# Nanobody mutations at the helical face of a DUF86 protein

## The starting interface

The starting design is a nanobody (VHH) that sets its three binding loops, CDR1 to CDR3, against a mostly helical, acid-rich face of a DUF86 domain-containing protein from Endozoicomonadaceae. Binding outcomes here are judged from predicted interfaces, so both structures and outcomes are computed rather than measured.

Target sequence: MDDVLLNKMAIIERCLARVDEEYCGHEEELMTNFTRQDAIILNIQRACQACIDMGNRTLALLKSQTVQESREVFDVLAEKKIISAELAHRMKMMVGFRNIAVHEYQRLDINIMKAVIEEHLGDLRFFGKTLLASQLD

Starting nanobody: QVQLVESGGGLVQAEGSLRLSCLVSGDTSNTYAMGWYRQAPGKQREFVARISEYGRTSYADSVRGRFTISKDNSKKTLYLQMGSLQPEDTAVYYCRLTAYDSYWGQGTQVTVSS

Folding the sequences together gives this model.
């Protein structure tokens, strides 16, 4: 098993745990607690970057052509049938959310943030595990 | 394939208590969270309680302080301890497991008489 992939998977897990720590039990104050918002956003950003890094590492191990745009990595993985088209779409949506939360903070919808945390962060873990499993074939 | 089976529902008098159980079977390796939802006649399904993979809990305002969600990983069972029950708590209670996909049980009826 590739050490870079394993290290990135560990980062994903730590980031998800940090989001859980800052969100669960604190949902009512999330709109007004900017420190918690910032911690959550930072950890989502780190987890997303770890997923992108895992994707690029996977393509490098396959001697595949490098990609320039971070969301493009998910499309290439899907074209190579390493991940499903649906997972690629979900990952691109998550990176899109990350970009808004980091670069367009004034447009951040707290209800969308809550939905991402409650319903979609598991996609990041599933992605990482899918890439690790691909190393066994 | 994940399957969820609720039990423990029934008829109880106001101010009474019930404990709901949800037995989980199948591949749970990608579980992100588990929870309870309820649906009263003529109403939309609503959130009741959630427990994360890390054990942290969240509750709807209407049940906070009266209900407790917990899980026992060795028995693959999710629990909802319901106390100080009121007629407004009457509903079908559904167990939910969130992973890459979301899974629901068939529900168990809780009826609270005045």
């Amino acid at each position: 098993m590739d050490d870079v992939l394993l290290n990135k998977m560990a980062i994903i897990e730590r980031c998800l745990a940090r989001v859980d720590e800052e969100y669960c039990g604190h949902e009512e104050e999330l709109m007004t607690n900017f420190t918690r918002q910032d911690a959550i956003i930072l950890n989502i950003q780190r987890a997303c970057q770890a997923c992108i890094d895992m994707g690029n590492r996977t393509l490098a191990l396959l001697k595949s052509q490098t990609v320039q745009e971070s969301r493009e990595v998910f499309d290439v993985l899907a074209e190579k049938k390493i991940i499903s088209a649906e997972l690629a779409h979900r990952m691109k949506m998550m990176v899109g959310f990350r970009n808004i939360a980091v670069h367009e903070y004034q447009r951040l919808d707290i209800n969308i943030m809550k939905a991402v945390i409650e319903e979609h962060l598991g996609d990041l873990r599933f992605f990482g595990k899918t890439l690790l499993a691909s190393q066994l074939d | 394939q994940v399957q969820l089976v609720e039990s423990g529902g029934g008829l109880v008098q106001a101010e009474g208590s019930l404990r709901l159980s949800c037995l989980v079977s199948g591949d749970t390796s990608n579980t992100y969270a588990m929870g309870w939802y309820r649906q009263a006649p003529g109403k939309q399904r609503e959130f009741v309680a959630r427990i994360s993979e890390y054990g942290r809990t969240s509750y709807a305002d209407s049940v906070r302080g009266r209900f407790t969600i917990s899980k026992d990983n060795s028995k693959k069972t999710l629990y909802l301890q319901m106390g100080s029950l009121q007629p407004e708590d009457t509903a079908v209670y559904y167990c939910r497991l969130t992973a890459y996909d979301s899974y629901w049980g068939q529900g168990t009826q809780v009826t609270v008489s005045s």

Numbering is sequential along each chain and follows no antibody scheme. In CDR2, Y54 lies against target L16, A17 and D20 and hydrogen-bonds to target R125, which also pairs with binder E53. Nearby, S52 and R56 both engage target D20, and R50 forms a salt bridge with target E118. CDR1 meets the target between I117 and K129. In CDR3, R96 pairs with target E119, and Y100 rests on target R90 and F126.

All mutations are in the nanobody. Each candidate is made from, and compared with, the best design so far, called the reference.

## CDR2 and its neighbours

T31N+E53M+Y54L is far less likely to bind, by the model. In the reference, T31 of CDR1 only grazes target R125, while E53 and Y54 hold that arginine through a salt bridge and a hydrogen bond. Methionine and leucine side chains cannot replace these bonds, which may explain the loss. The candidate has no reliable pose in which to check this.

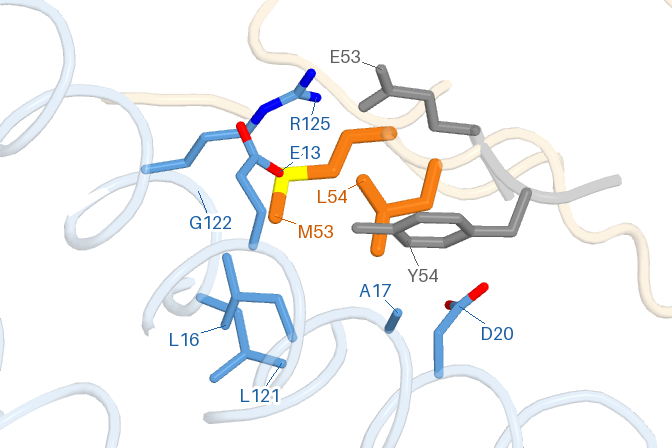
Y54L and E53M near target L16, A17, D20 and R125, with old side chains gray, new ones orange and target residues blue. In every panel, a dashed line is a polar contact in that particular model; the text follows the consensus of the predictions, so the two can differ.

S52Q+R56Q+R96K is predicted to weaken binding greatly. Target D20 ordinarily takes a hydrogen bond from S52 and a salt bridge from R56, which also lies along target E21 and C24. Glutamine lengthens the first side chain and neutralizes the second, whereas K96 retains a positive charge for target E119. Disruption around D20 is plausible, but the complex is too uncertain to assign a cause.

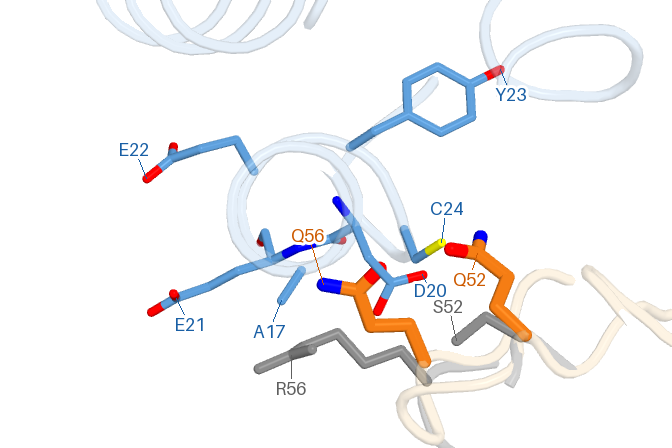
R56Q and S52Q, overlaid on the reference pose, beside target D20, E21 and C24.

The model rates T31V+R50L+Y54V much less likely to bind. Leucine cannot reproduce the R50 salt bridge to target E118, and valine lacks the reach and hydroxyl of Y54. No dependable pose emerges, so the cost of each hydrophobic replacement is unknown.

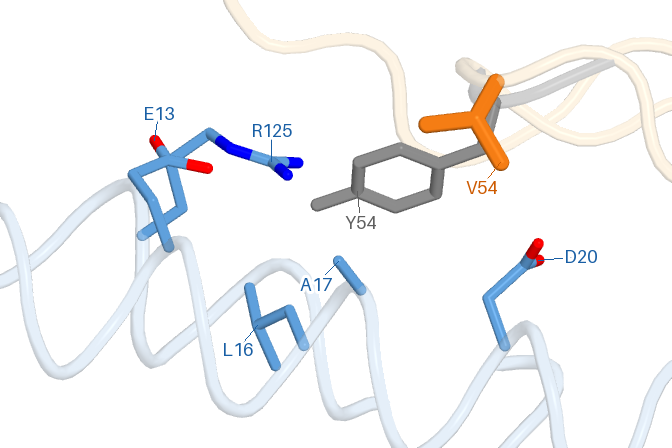
Y54V, overlaid on the reference pose, with target L16, A17, D20 and R125.

For N30L+Y32N+Y54Q, the prediction is much weaker binding. L30 still touches target F126 and K129 but gives up the hydrogen bond to the lysine. N32 trades contacts with target I117, L121 and G122 for a hydrogen bond to R125, while Q54 keeps only target A17 and D20. Binder S29 and E53 also lose their bonds to target K129 and R125. A new bond from S58 to the target G25 backbone apparently cannot offset these losses.

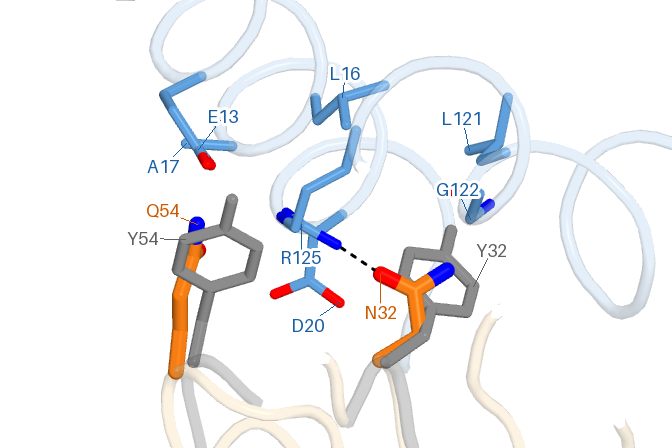
Y54Q and Y32N among target A17, D20, L121, G122 and R125.

Y54L alone is predicted to weaken binding sharply. Of the tyrosine's target partners, leucine retains only A17, and the neighbouring E53 loses its salt bridge to target R125. Hydrophobicity therefore seems insufficient here. The long aromatic side chain may both cover the helix and help organize the adjacent charge pair.

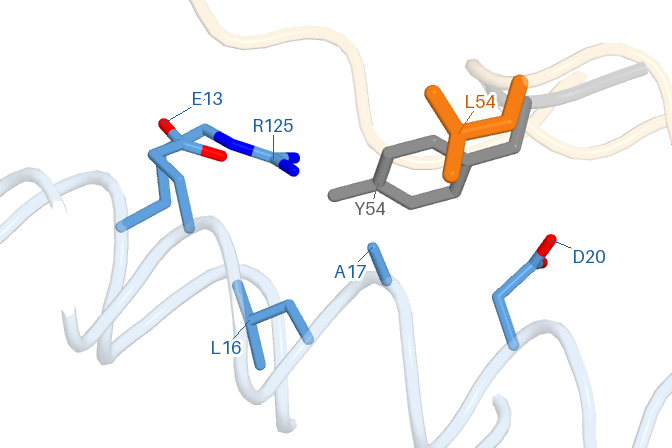
Y54L facing target L16, A17, D20 and R125.

## CDR3 beside target R90 and F126

Y100L makes binding less likely, by the model. Leucine preserves the backbone hydrogen bond to target R90 and still sits against R90 and F126. These unchanged contacts do not explain the decline, although a flat ring may fit the surface more closely.

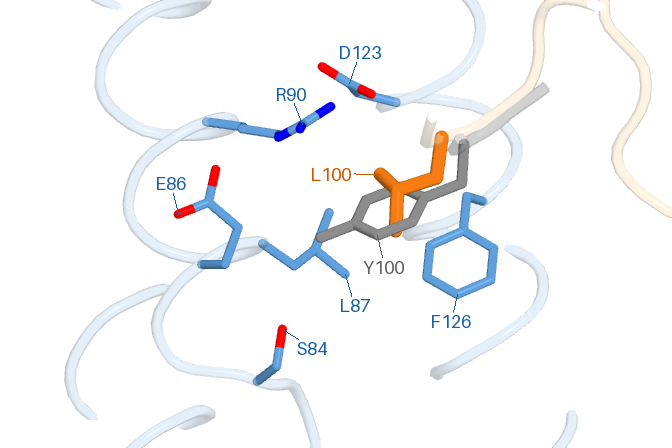
Y100L beside target L87, R90, D123 and F126.

With Y100R, predicted binding is far weaker. The backbone bond and the contact with target F126 survive, but a positive charge now sits beside target R90. Binder D101 gains a salt bridge to that arginine, while Y32 loses its hold on target I117 and G122. Charge repulsion, with some shift across the interface, is a reasonable inference.

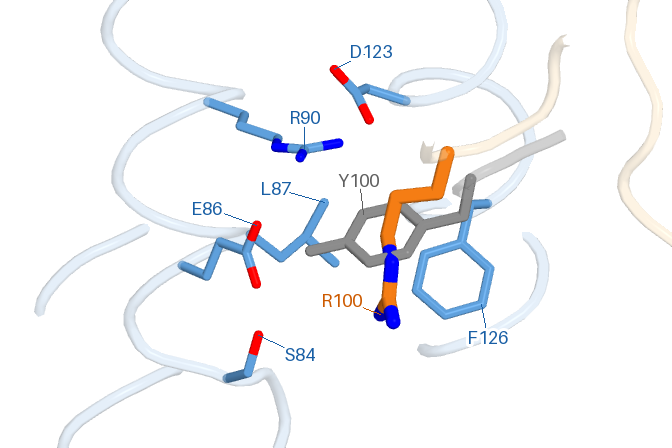
Y100R with target E86, R90, D123 and F126.

T57S+T98E+Y100H is much less likely to bind in the model. The original threonines only brush the target, T57 of CDR2 at C24 and G25, and T98 at E118 and E119. Glutamate could be repelled by that acidic pair, and histidine offers a smaller, more polar ring than Y100. Without a trustworthy pose, both ideas remain tentative.

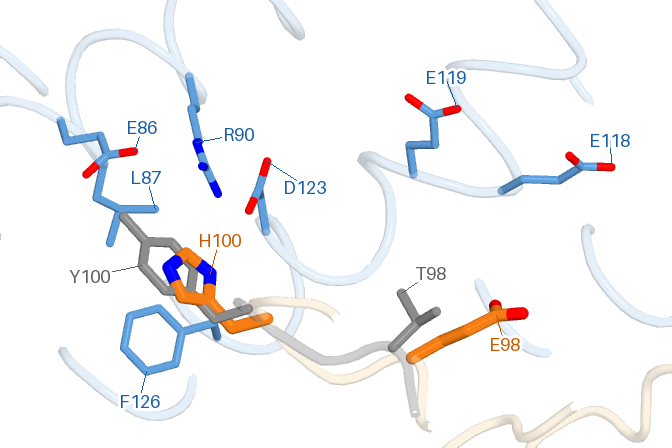
Y100H and T98E near target R90, E118, E119 and F126.

## CDR1 and the surface around target L121

A large weakening of binding is predicted for Y32K+R50K+Y54E. Two aromatic side chains become charged: lysine replaces the ring beside hydrophobic target L121, and glutamate replaces the ring beside acidic target D20. K50 conserves the charge that pairs with target E118, though with different geometry. The model cannot place this candidate reliably, and the starting design remains the reference.

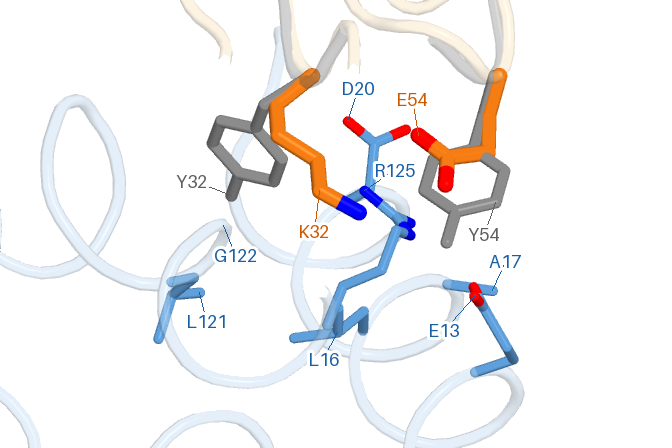
Y54E and Y32K, overlaid on the reference pose, near target D20, L121 and R125.

Y32L is predicted to strengthen binding and becomes the reference. Leucine stays against target L121 but gives up the contact with target G122 and the hydrogen bond to the I117 backbone. Elsewhere, S58 bonds to the target G25 backbone, Y100 reaches target D123, and D101 pairs with target R90. The smaller side chain may let the loops settle differently. Y54 loses its contacts with target L16 and R125, so those two appear dispensable in this setting.

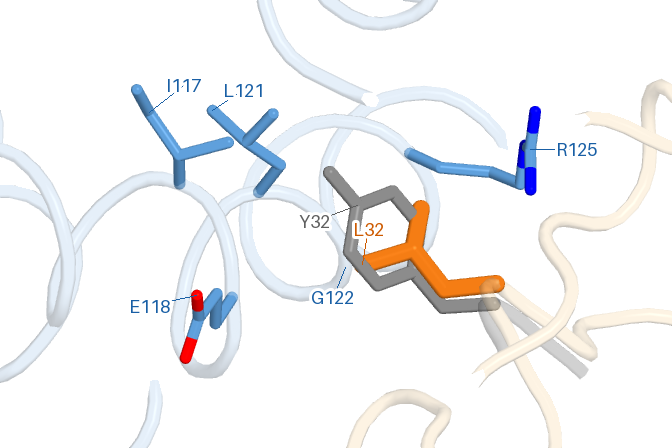
Y32L beside target I117, L121 and G122.

## Contacts across the three loops

By the model, S52R+S58I+T98V is far less likely to bind. It removes two CDR2 serines, with S52 bonded to target D20 and S58 to target G25 and E27, and alters the lightly engaged T98. Arginine could in principle pair with an aspartate, but may be too bulky here. No convincing pose is available to test this.

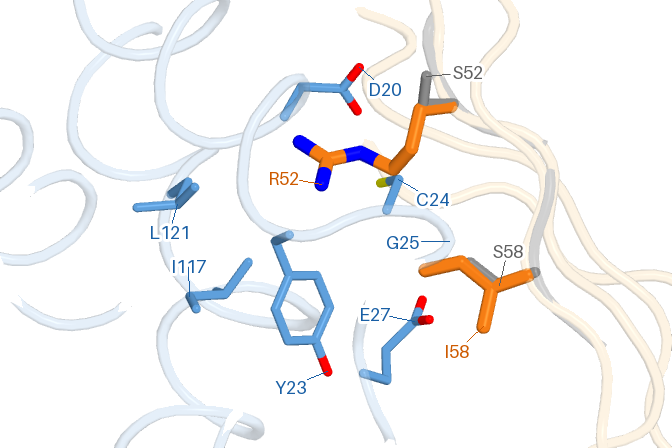
S52R and S58I, overlaid on the reference pose, with target D20, G25 and E27.

S29F+T31W+R56N weakens predicted binding. In CDR1, F29 loses the backbone bond to target K129 and finds no stable substitute, while W31 merely keeps the backbone bond to target R125. N56 still touches target C24, but leaves E21 and reduces the D20 salt bridge to a hydrogen bond. These losses seem to outweigh Y54 regaining target L16 and R125.

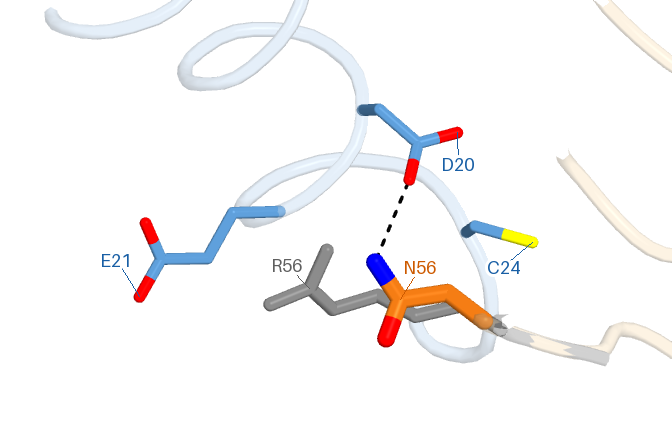
R56N next to target D20, E21 and C24.

T98V leaves the modelled likelihood of binding about the same, and the reference is unchanged. Valine is similar in shape to threonine and only skims target E118 and E119, so the lost hydroxyl probably contributes little. Y54 picks up target L16 and a bond to the A17 backbone, with no clear benefit.

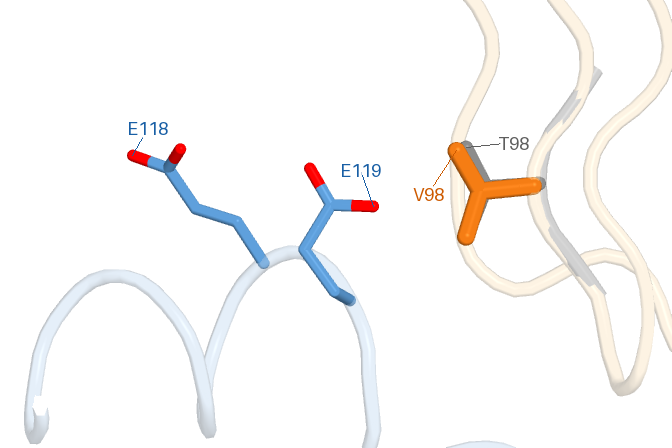
T98V beside target E118 and E119.

The single mutation S52N is predicted to weaken binding severely, and the model no longer settles on a pose. Serine hydrogen-bonds to target D20, and asparagine is also a capable donor, so the difficulty is probably size or geometry. That reading also fits the candidates carrying glutamine or arginine here.

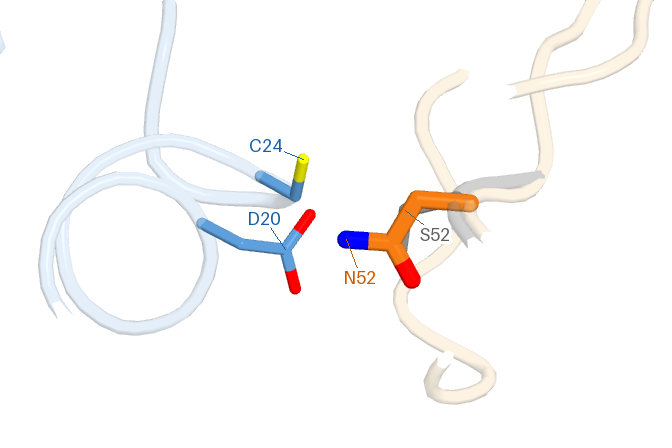
S52N, overlaid on the reference pose, near target D20 and C24.

A33S+T98V+A99G is more likely to bind, by the model, and all three mutations enter the reference. S33 in CDR1, like the alanine before it, makes no lasting target contact. In CDR3, V98 and G99 remain in only glancing contact around target E118, E119 and G122. Y54 gains contact with target L16 and hydrogen bonds to target R125 and the A17 backbone. Since T98V alone is neutral, the benefit probably involves A33S, A99G or the combination, perhaps through loop shape. The mutated residues' own contacts do not explain it.

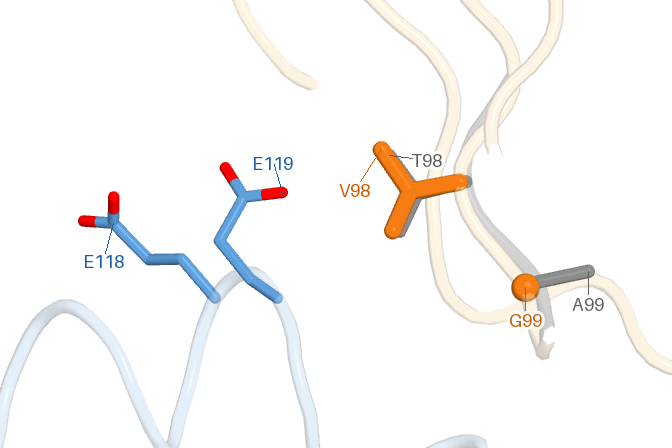
T98V and A99G near target E118 and E119.

L32P+R50L+Y100W is predicted to weaken binding greatly and is not carried forward. Proline constrains the backbone where L32 meets target L121, and leucine removes the charge that pairs with target E118. Tryptophan enlarges a ring already in contact with target L87, R90, D123 and F126. The pose is unresolved, and any of these mutations could contribute.

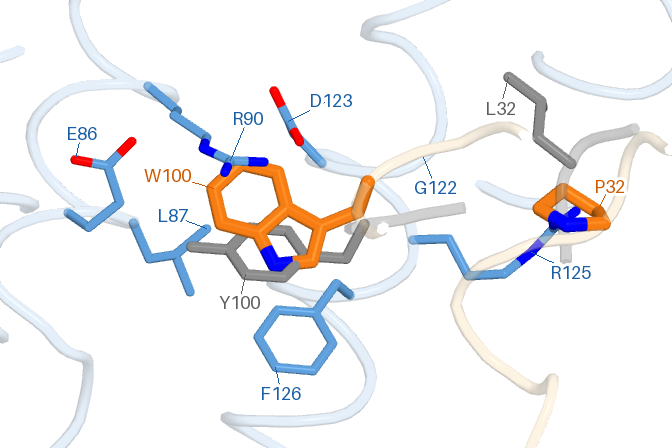
Y100W and L32P, overlaid on the reference pose, with target R90, G122, D123 and F126.

## The whole interface

The best design is the starting nanobody with Y32L+A33S+T98V+A99G. Its interface is modelled with confidence, and it is predicted to be far more likely to bind than the start.

Final nanobody: QVQLVESGGGLVQAEGSLRLSCLVSGDTSNTLSMGWYRQAPGKQREFVARISEYGRTSYADSVRGRFTISKDNSKKTLYLQMGSLQPEDTAVYYCRLVGYDSYWGQGTQVTVSS

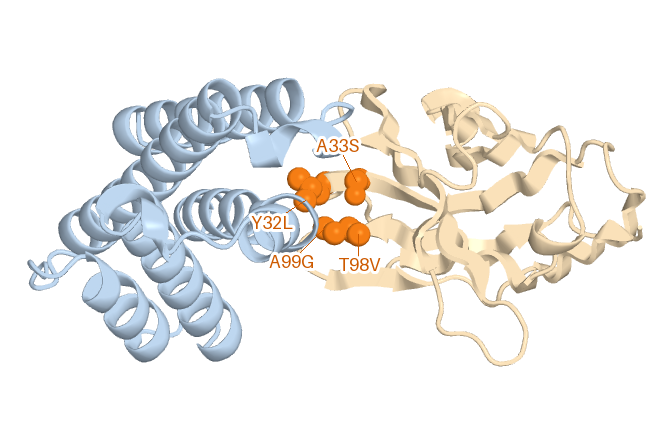
The final complex, with the target pale blue, the binder pale orange and side chains that differ from the start as orange spheres.

The predictions favor a small hydrogen-bond donor at binder position 52 for target D20, a tyrosine at 54 across target L16, A17 and D20, and another tyrosine at 100 against target R90 and F126. At position 32, they favor leucine over tyrosine beside target L121. Single mutations support each of these preferences. S33, V98 and G99 are favored as a group, despite little direct contact.

The predictions also favor keeping complementary charges, with binder R50, R56 and R96 facing target E118, D20 and E119 respectively, and binder E53 facing target R125. This evidence is less direct, because those positions change only in combination with others. The clearest things to avoid are a larger side chain at 52, an aliphatic replacement for either tyrosine at 54 or 100, and a positive charge at 100 beside target R90.